# Mutating a minibinder against a bacterial DUF1795 domain-containing protein

The binder covers a largely hydrophobic stretch of β-strands on a bacterial DUF1795 domain-containing protein, together with neighbouring helices and a glycine-rich loop. It has 73 residues, forming three helices with a long loop between the first two.

Target sequence: MKRIATVACILALAGCGKENAVIKESTQSEESPGVGLRRMILATPAGDLSFTPDNEFPKVYGVLTDWRIGERVATIMSLRDGTASLYTTEKFGIIGGQGHESVRQAAVRYVKTAEQFAKTGTPVTEFAYPKNGQVFYYLLAYDSVQLVTGDMTAIERGSDPTRPLFAAAQDVLTELRLITEK

Starting binder: MSPEDQLLYLINNKKGHAIAKSSYASESALKFLKLTVEGLKDYIKKNNSTDEDVIELLRQTEKYYDEVKKALS

Predicted starting complex, target first:
């Protein structure tokens, strides 16, 4: 697991071609800790979190919803055990909301909703951020990460089939917000 | 509140938080917190970060990791 973060650091090593060394030395640092944490969860095998398929969660053990708002992307993450986090391309983030029952319940419902979309996903190994107007749902299946896409305008109008998954993600965000307001 | 308004409110009015309670413990929660601690440490090292909010987030996450670990032992 540290290997994933270590691989990211190693990919920034000096000595690989001029491009690599210059990019590391002269480019912007990582935008936020949320970008790295999102990448880490997407790259983590289910077994490293002790998740195996069962009757309650036969196909997916988690889900990340990325949606873009202007220059920012928010990532709403939940796992089958009620783990919930918000990662953003800003510095803001919420870690470990699973200690609150209201968050756990919303997170479990969100993962169960994502399960319903498992057949429509496309396996992916690169985890792009959505463009304006898109919503990307990364389903954490036990043997792959699968992408489902939604259209924000169609979601707002009620015609996008992923609207229930967007709503479930927003319920998690709402519960996380309510905790931070106390 | 719209989804966009909710996110903008959080970004504009709140810092990042590690908000897990020590009374909630499971093996998967422990492993998630361990990964998160490692990810925050890697971020700080890679970026030579002195950002007080990120350092506090790491400290809070380490505290909750330790509490969950103790609760499981």
């Amino acid at each position: 697991m540290k290997r994933i973060a270590t691989v990211a650091c190693i990919l920034a090593l000096a000595g690989c071609g001029k491009e690599n060394a210059v990019i590391k030395e002269s480019t912007q640092s990582e935008e936020s800790p949320g970008v790295g944490l999102r990448r880490m969860i997407l790259a983590t095998p289910a077994g490293d979190l002790s998740f195996t398929p069962d009757n309650e969660f036969p196909k997916v053990y988690g889900v990340l919803t990325d949606w873009r708002i202007g220059e920012r992307v928010a990532t709403i993450m939940s796992l089958r055990d009620g783990t919930a986090s918000l990662y953003t391309t800003e510095k803001f983030g919420i870690i470990g909301g699973q200690g609150h029952e209201s968050v756990r319940q919303a997170a479990v419902r969100y993962v169960k909703t994502a399960e319903q979309f498992a057949k429509t996903g496309t396996p992916v190994t690169e985890f792009a951020y959505p463009k304006n107007g898109q919503v990307f749902y990364y389903l954490l299946a036990y043997d792959s990460v699968q992408l489902v896409t939604g259209d924000m305008t169609a979601i707002e109008r009620g015609s996008d089939p992923t609207r229930p998954l967007f709503a479930a993600a927003q319920d998690v965000l709402t519960e996380l917000r309510l905790i931070t307001e106390k | 509140m719209s989804p966009e308004d909710q996110l903008l409110y959080l970004i504009n009015n709140k810092k990042g938080h590690a908000i897990a309670k020590s009374s909630y413990a499971s093996e998967s929660a422990l492993k998630f917190l361990k990964l998160t601690v490692e990810g925050l440490k890697d971020y700080i090292k890679k970026n030579n970060s002195t950002d007080e909010d990120v350092i506090e987030l790491l400290r809070q996450t380490e505290k909750y990791y330790d509490e969950v670990k103790k609760a499981l032992s």

At the start, binder Leu7 rests on target Trp67, Ile69 and Ala74, while binder Phe32 lies against target Ile41, Met77 and Thr83. All structures and binding effects here are computed predictions rather than experimental observations. Each design is made from, and compared with, the best binder so far, called the template.

## p.His17Tyr + p.Tyr24Phe + p.Asn47Ser

With these three mutations, the model finds the binder less likely to bind. In the long loop, His17 only grazes target Gly93, whereas Tyr17 reaches target Pro33, Tyr87 and Phe92 and forms backbone hydrogen bonds. Phe24 stays on target Gln98 and Arg104, and Ser47 nearly loses target Glu30. The added contacts do not explain the decline, and the template stays.

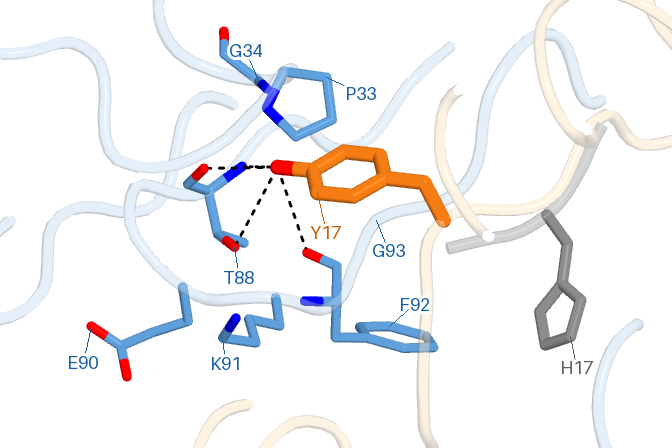
p.His17Tyr near target Pro33, Phe92 and Gly93, with the old binder overlaid on the new pose, the old side chain gray, the new one orange and target residues blue. Throughout, dashed lines are the polar contacts of just the one model drawn; the description keeps to bonds found in a majority of the models.

## p.Lys14Gln

Predicted binding is essentially unchanged by p.Lys14Gln, which is not kept. This loop residue still leans on target Phe92 but loses its hydrogen bond to the backbone of target Thr180, suggesting that bond is dispensable.

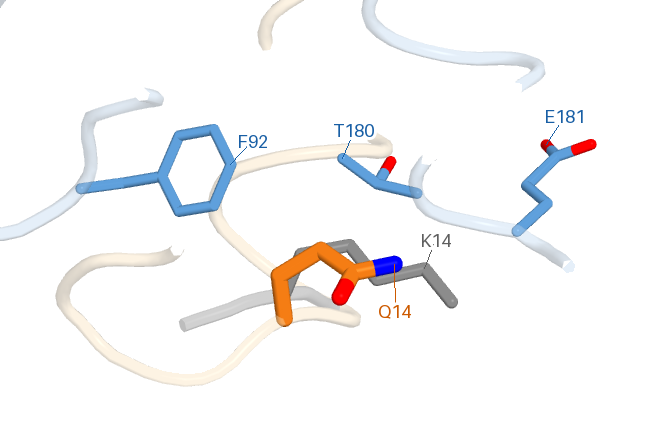
p.Lys14Gln beside target Phe92, Thr180 and Glu181.

## p.His17Arg + p.Ile19Leu + p.Lys21Asn

This design is more likely to bind, by the model, and becomes the template. Where His17 and Ile19 hardly met the target, Arg17 pairs backbone to backbone with target Gly93 and Ile95, and Leu19 with Ile95. Arg17 also reaches target Thr180, while Leu19 nestles against target Ile94, Gly97 and Ile179. Asn21 keeps lysine's contact with target His100 and hydrogen-bonds to the backbone of target Gly99. Glycine leaves backbone accessible, so pairing the two loops plausibly explains the gain, though no mutation can be credited alone.

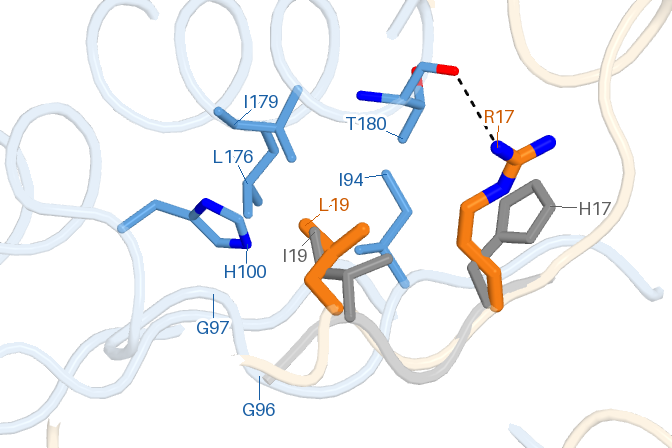
p.His17Arg + p.Ile19Leu among target Ile94, Gly97, Ile179 and Thr180.

## p.Ser28Leu

The model rates p.Ser28Leu about level with the template, which stays. In helix 2, serine touches target Phe51 and hydrogen-bonds to target Asp81; leucine contacts both, plus target Leu49. The extra packing may offset the lost bond.

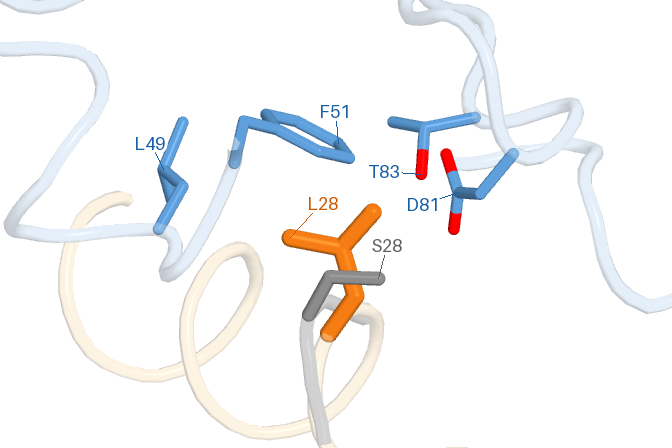
p.Ser28Leu with target Leu49, Phe51 and Asp81.

## p.Ala18Tyr + p.Ala29Arg + p.Phe32Tyr

Binding becomes less likely in the model, and these mutations are dropped. Tyr18 reaches target Pro33 and Phe92, and Tyr32 adds hydrogen bonds to target Ser85 and Tyr87. However, Arg29 lacks alanine's backbone bond to target Asp81, binder Arg17 unpairs from target Ile95, and binder Leu19 leaves target Gly97 and Ile179. The loosened loop may outweigh the gains.

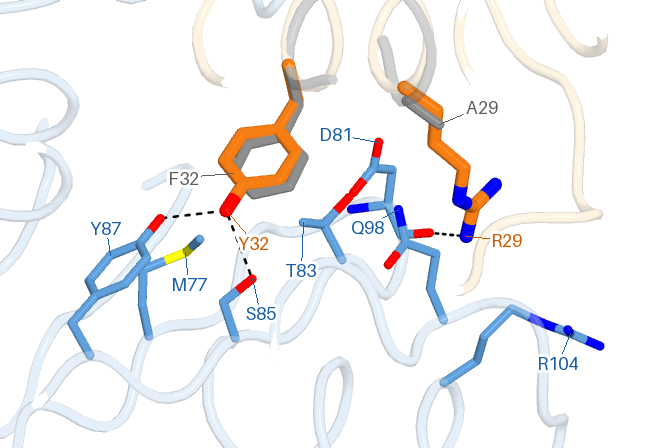
p.Ala29Arg + p.Phe32Tyr near target Asp81, Ser85, Tyr87 and Gln98.

## p.Thr61Lys

By the model, p.Thr61Lys is far less likely to bind, and it is discarded. Threonine in helix 3 merely brushes target Ile95. Lysine hydrogen-bonds to that residue's backbone, while binder Arg17 and Leu19 both lose their bonds to it. The lysine apparently competes with the binder's own loop.

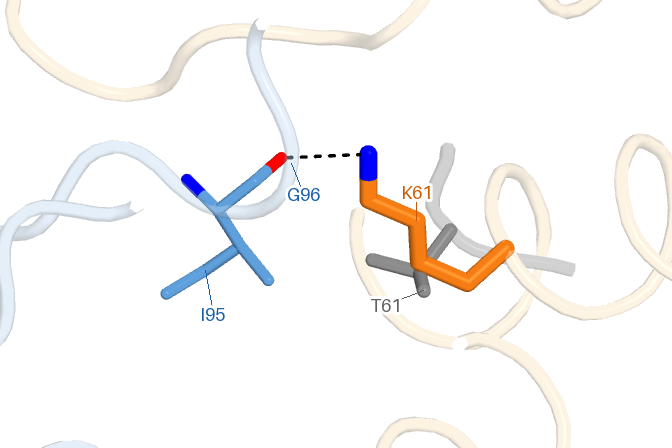
p.Thr61Lys beside target Ile95 and Gly96.

## p.Tyr9Ser + p.Gly39Asp + p.Tyr43Trp

These mutations leave the modelled chance of binding much the same and are not kept. Ser9 gives up tyrosine's faint contact with target Arg177 and Glu181. In helix 2, Asp39 meets target Leu37 and Met40 more fully than glycine, and Trp43 retains target Ser32 and Pro33 while bonding to the backbone of target Glu31. The extra contact brings no evident net benefit.

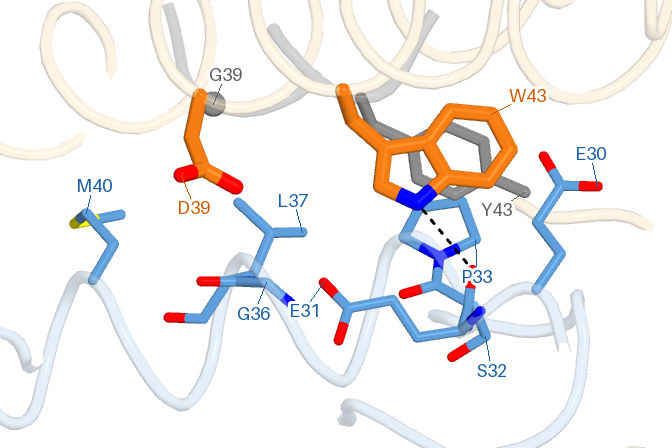
p.Gly39Asp + p.Tyr43Trp along target Glu31, Pro33, Leu37 and Met40.

## p.Leu19Tyr + p.Tyr43His + p.Leu57Tyr

The model judges this combination less likely to bind, so the template stands. Tyr19 still pairs with target Ile95 but loses leucine's contact with target Gly97 and backbone bond to target His100. His43 gains a hydrogen bond to target Glu30, and Tyr57 spreads from target Ile95 to Pro33 and Gly93. A bulky ring may fit position 19 poorly, but its effect is not isolated.

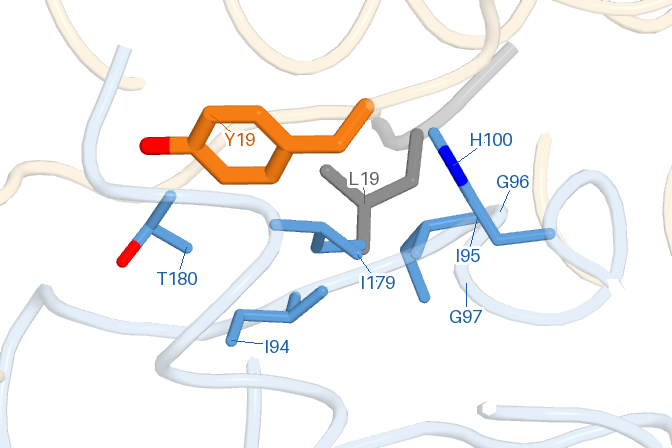
p.Leu19Tyr among target Ile94, Gly97, His100 and Ile179.

## p.Lys15Pro + p.Lys46Glu + p.Lys63Asp

Replacing these lysines makes no clear difference to predicted binding, and the template remains. All three positions have little or no target contact before or after, which probably explains why even charge reversals are tolerated.

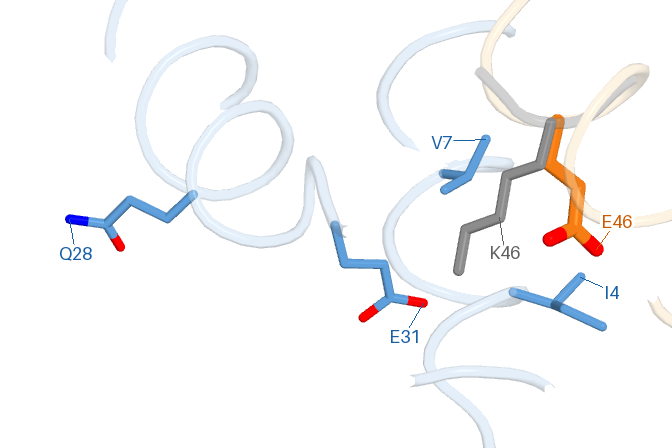
p.Lys46Glu with target Ile4, Val7, Gln28 and Glu31.

## p.Thr61Asp

With p.Thr61Asp the binder is less likely to bind, by the model, so threonine stays. Both residues only skim target Ile95, and binder Tyr24 loses target Gly99, so the contacts explain little. Since lysine also fares badly, charge of either sign may be unwelcome beside this hydrophobic residue.

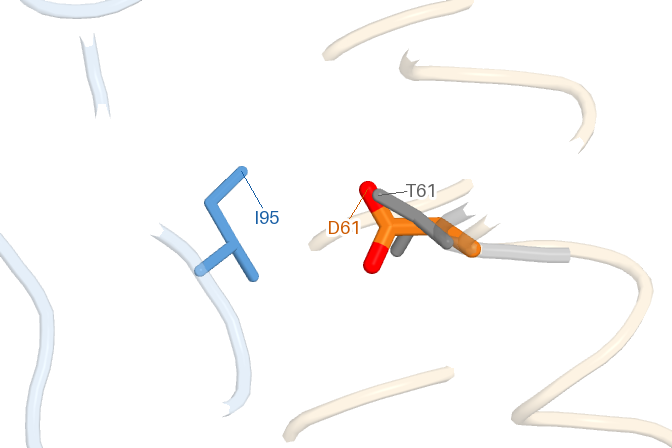
p.Thr61Asp next to target Ile95.

## p.Ala29Thr

The model makes binding more likely with p.Ala29Thr, which joins the template. Alanine in helix 2 touches target Gln98 and bonds through its backbone to target Asp81. Threonine gives up that bond but both touches and hydrogen-bonds to Gln98. A small polar side chain plausibly helps secure the target's glycine-rich loop.

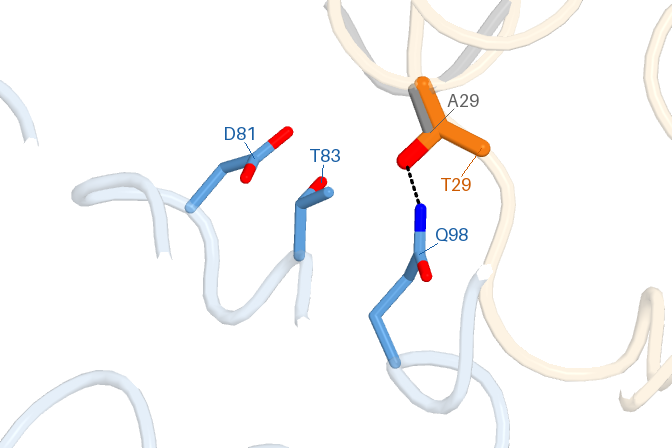
p.Ala29Thr with target Asp81, Thr83 and Gln98.

## p.Val54Ile

Modelled binding holds steady with p.Val54Ile, which is not adopted. In helix 3, isoleucine keeps valine's contact with target Pro33 and adds target Lys91, apparently to little effect.

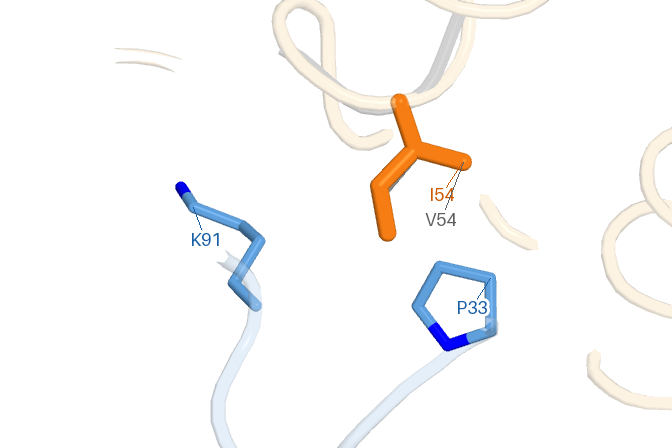
p.Val54Ile near target Pro33 and Lys91.

## p.Lys46Leu + p.Asp51Lys + p.Tyr64Phe

Together these lower the predicted likelihood of binding and are set aside. Position 46 stays off the interface, and Phe64 rests on target Gly96 as tyrosine does. Lys51 loses aspartate's salt bridge to target Lys91, a plausible cost, although binder Thr29 also loses its hydrogen bond to target Gln98.

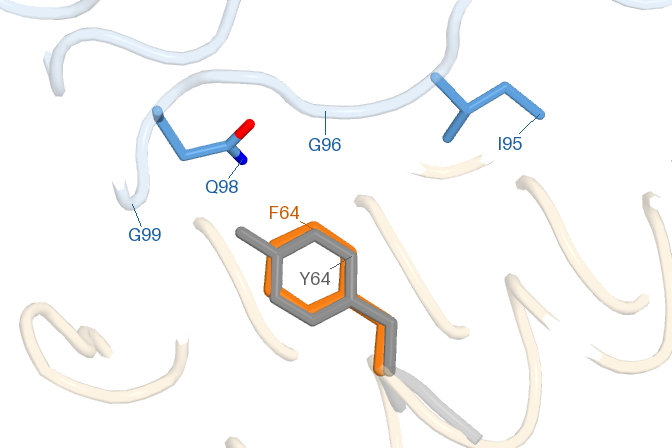
p.Tyr64Phe beside target Ile95, Gly96 and Gln98.

## p.Tyr24Gly

The p.Tyr24Gly design is about as likely to bind as the template, by the model, and is not kept. Glycine abandons the loop tyrosine's packing against target Gln98 and Arg104 and its bond to the backbone of target Asp81. Binder Arg17 and Asn21 also lose bonds to target Thr180 and Gly99, respectively. The contacts do not explain why this costs so little.

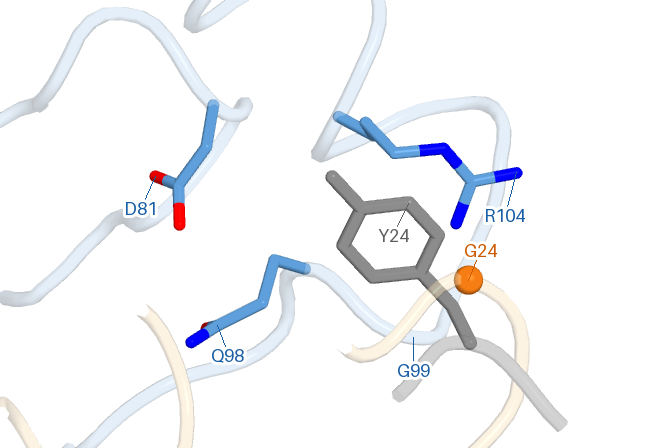
p.Tyr24Gly with target Asp81, Gln98 and Arg104.

## p.Tyr64Gln

For p.Tyr64Gln, the model says binding is less likely, so tyrosine stays. The ring in helix 3 lies on target Gly96, which glutamine scarcely reaches. Binder Ala18 also loses target Ile95, and binder Leu19 and Asn21 lose contacts with target His100. A flat ring against glycine may brace the paired loops.

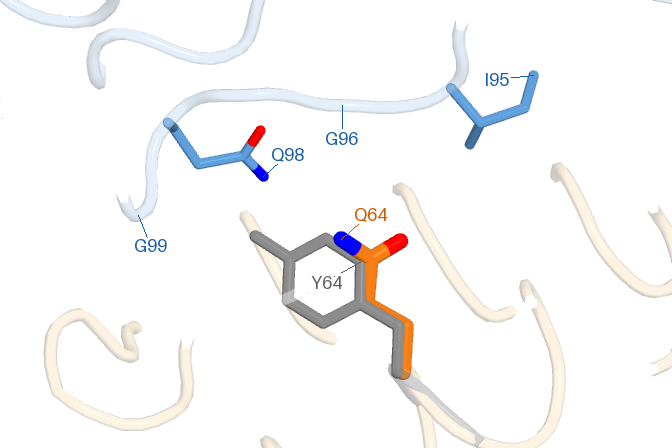
p.Tyr64Gln beside target Ile95, Gly96 and Gly99.

## The final design and what the target wants

The best design carries p.His17Arg + p.Ile19Leu + p.Lys21Asn + p.Ala29Thr. The model finds it more likely to bind than the start and is confident of its interface.

Final binder: MSPEDQLLYLINNKKGRALANSSYASESTLKFLKLTVEGLKDYIKKNNSTDEDVIELLRQTEKYYDEVKKALS

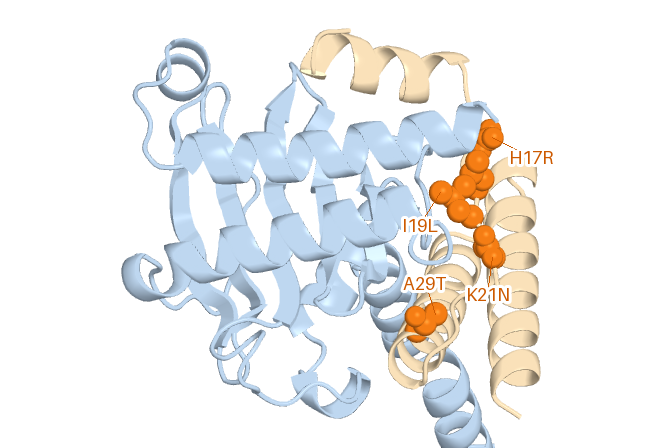
The final complex, with the target pale blue, the binder pale orange and side chains that differ from the start as orange spheres.

The predictions favor a binder loop that pairs with the backbone of target Gly93 and Ile95, achieved here by Arg17, Leu19 and Asn21 as a set. Around it, they favor a small hydrogen-bonding residue at binder position 29, an aromatic ring at 64, uncharged threonine at 61 and, less certainly, an acid at 51 facing target Lys91. Binder Leu7 and Phe32 supply hydrophobic packing in both the starting and final designs, though neither is tested alone.

They disfavor charge at position 61 and the combinations that put tyrosine at 17, 18 or 19. Added contacts alone do not reliably improve predicted binding, particularly when they disturb the paired loops.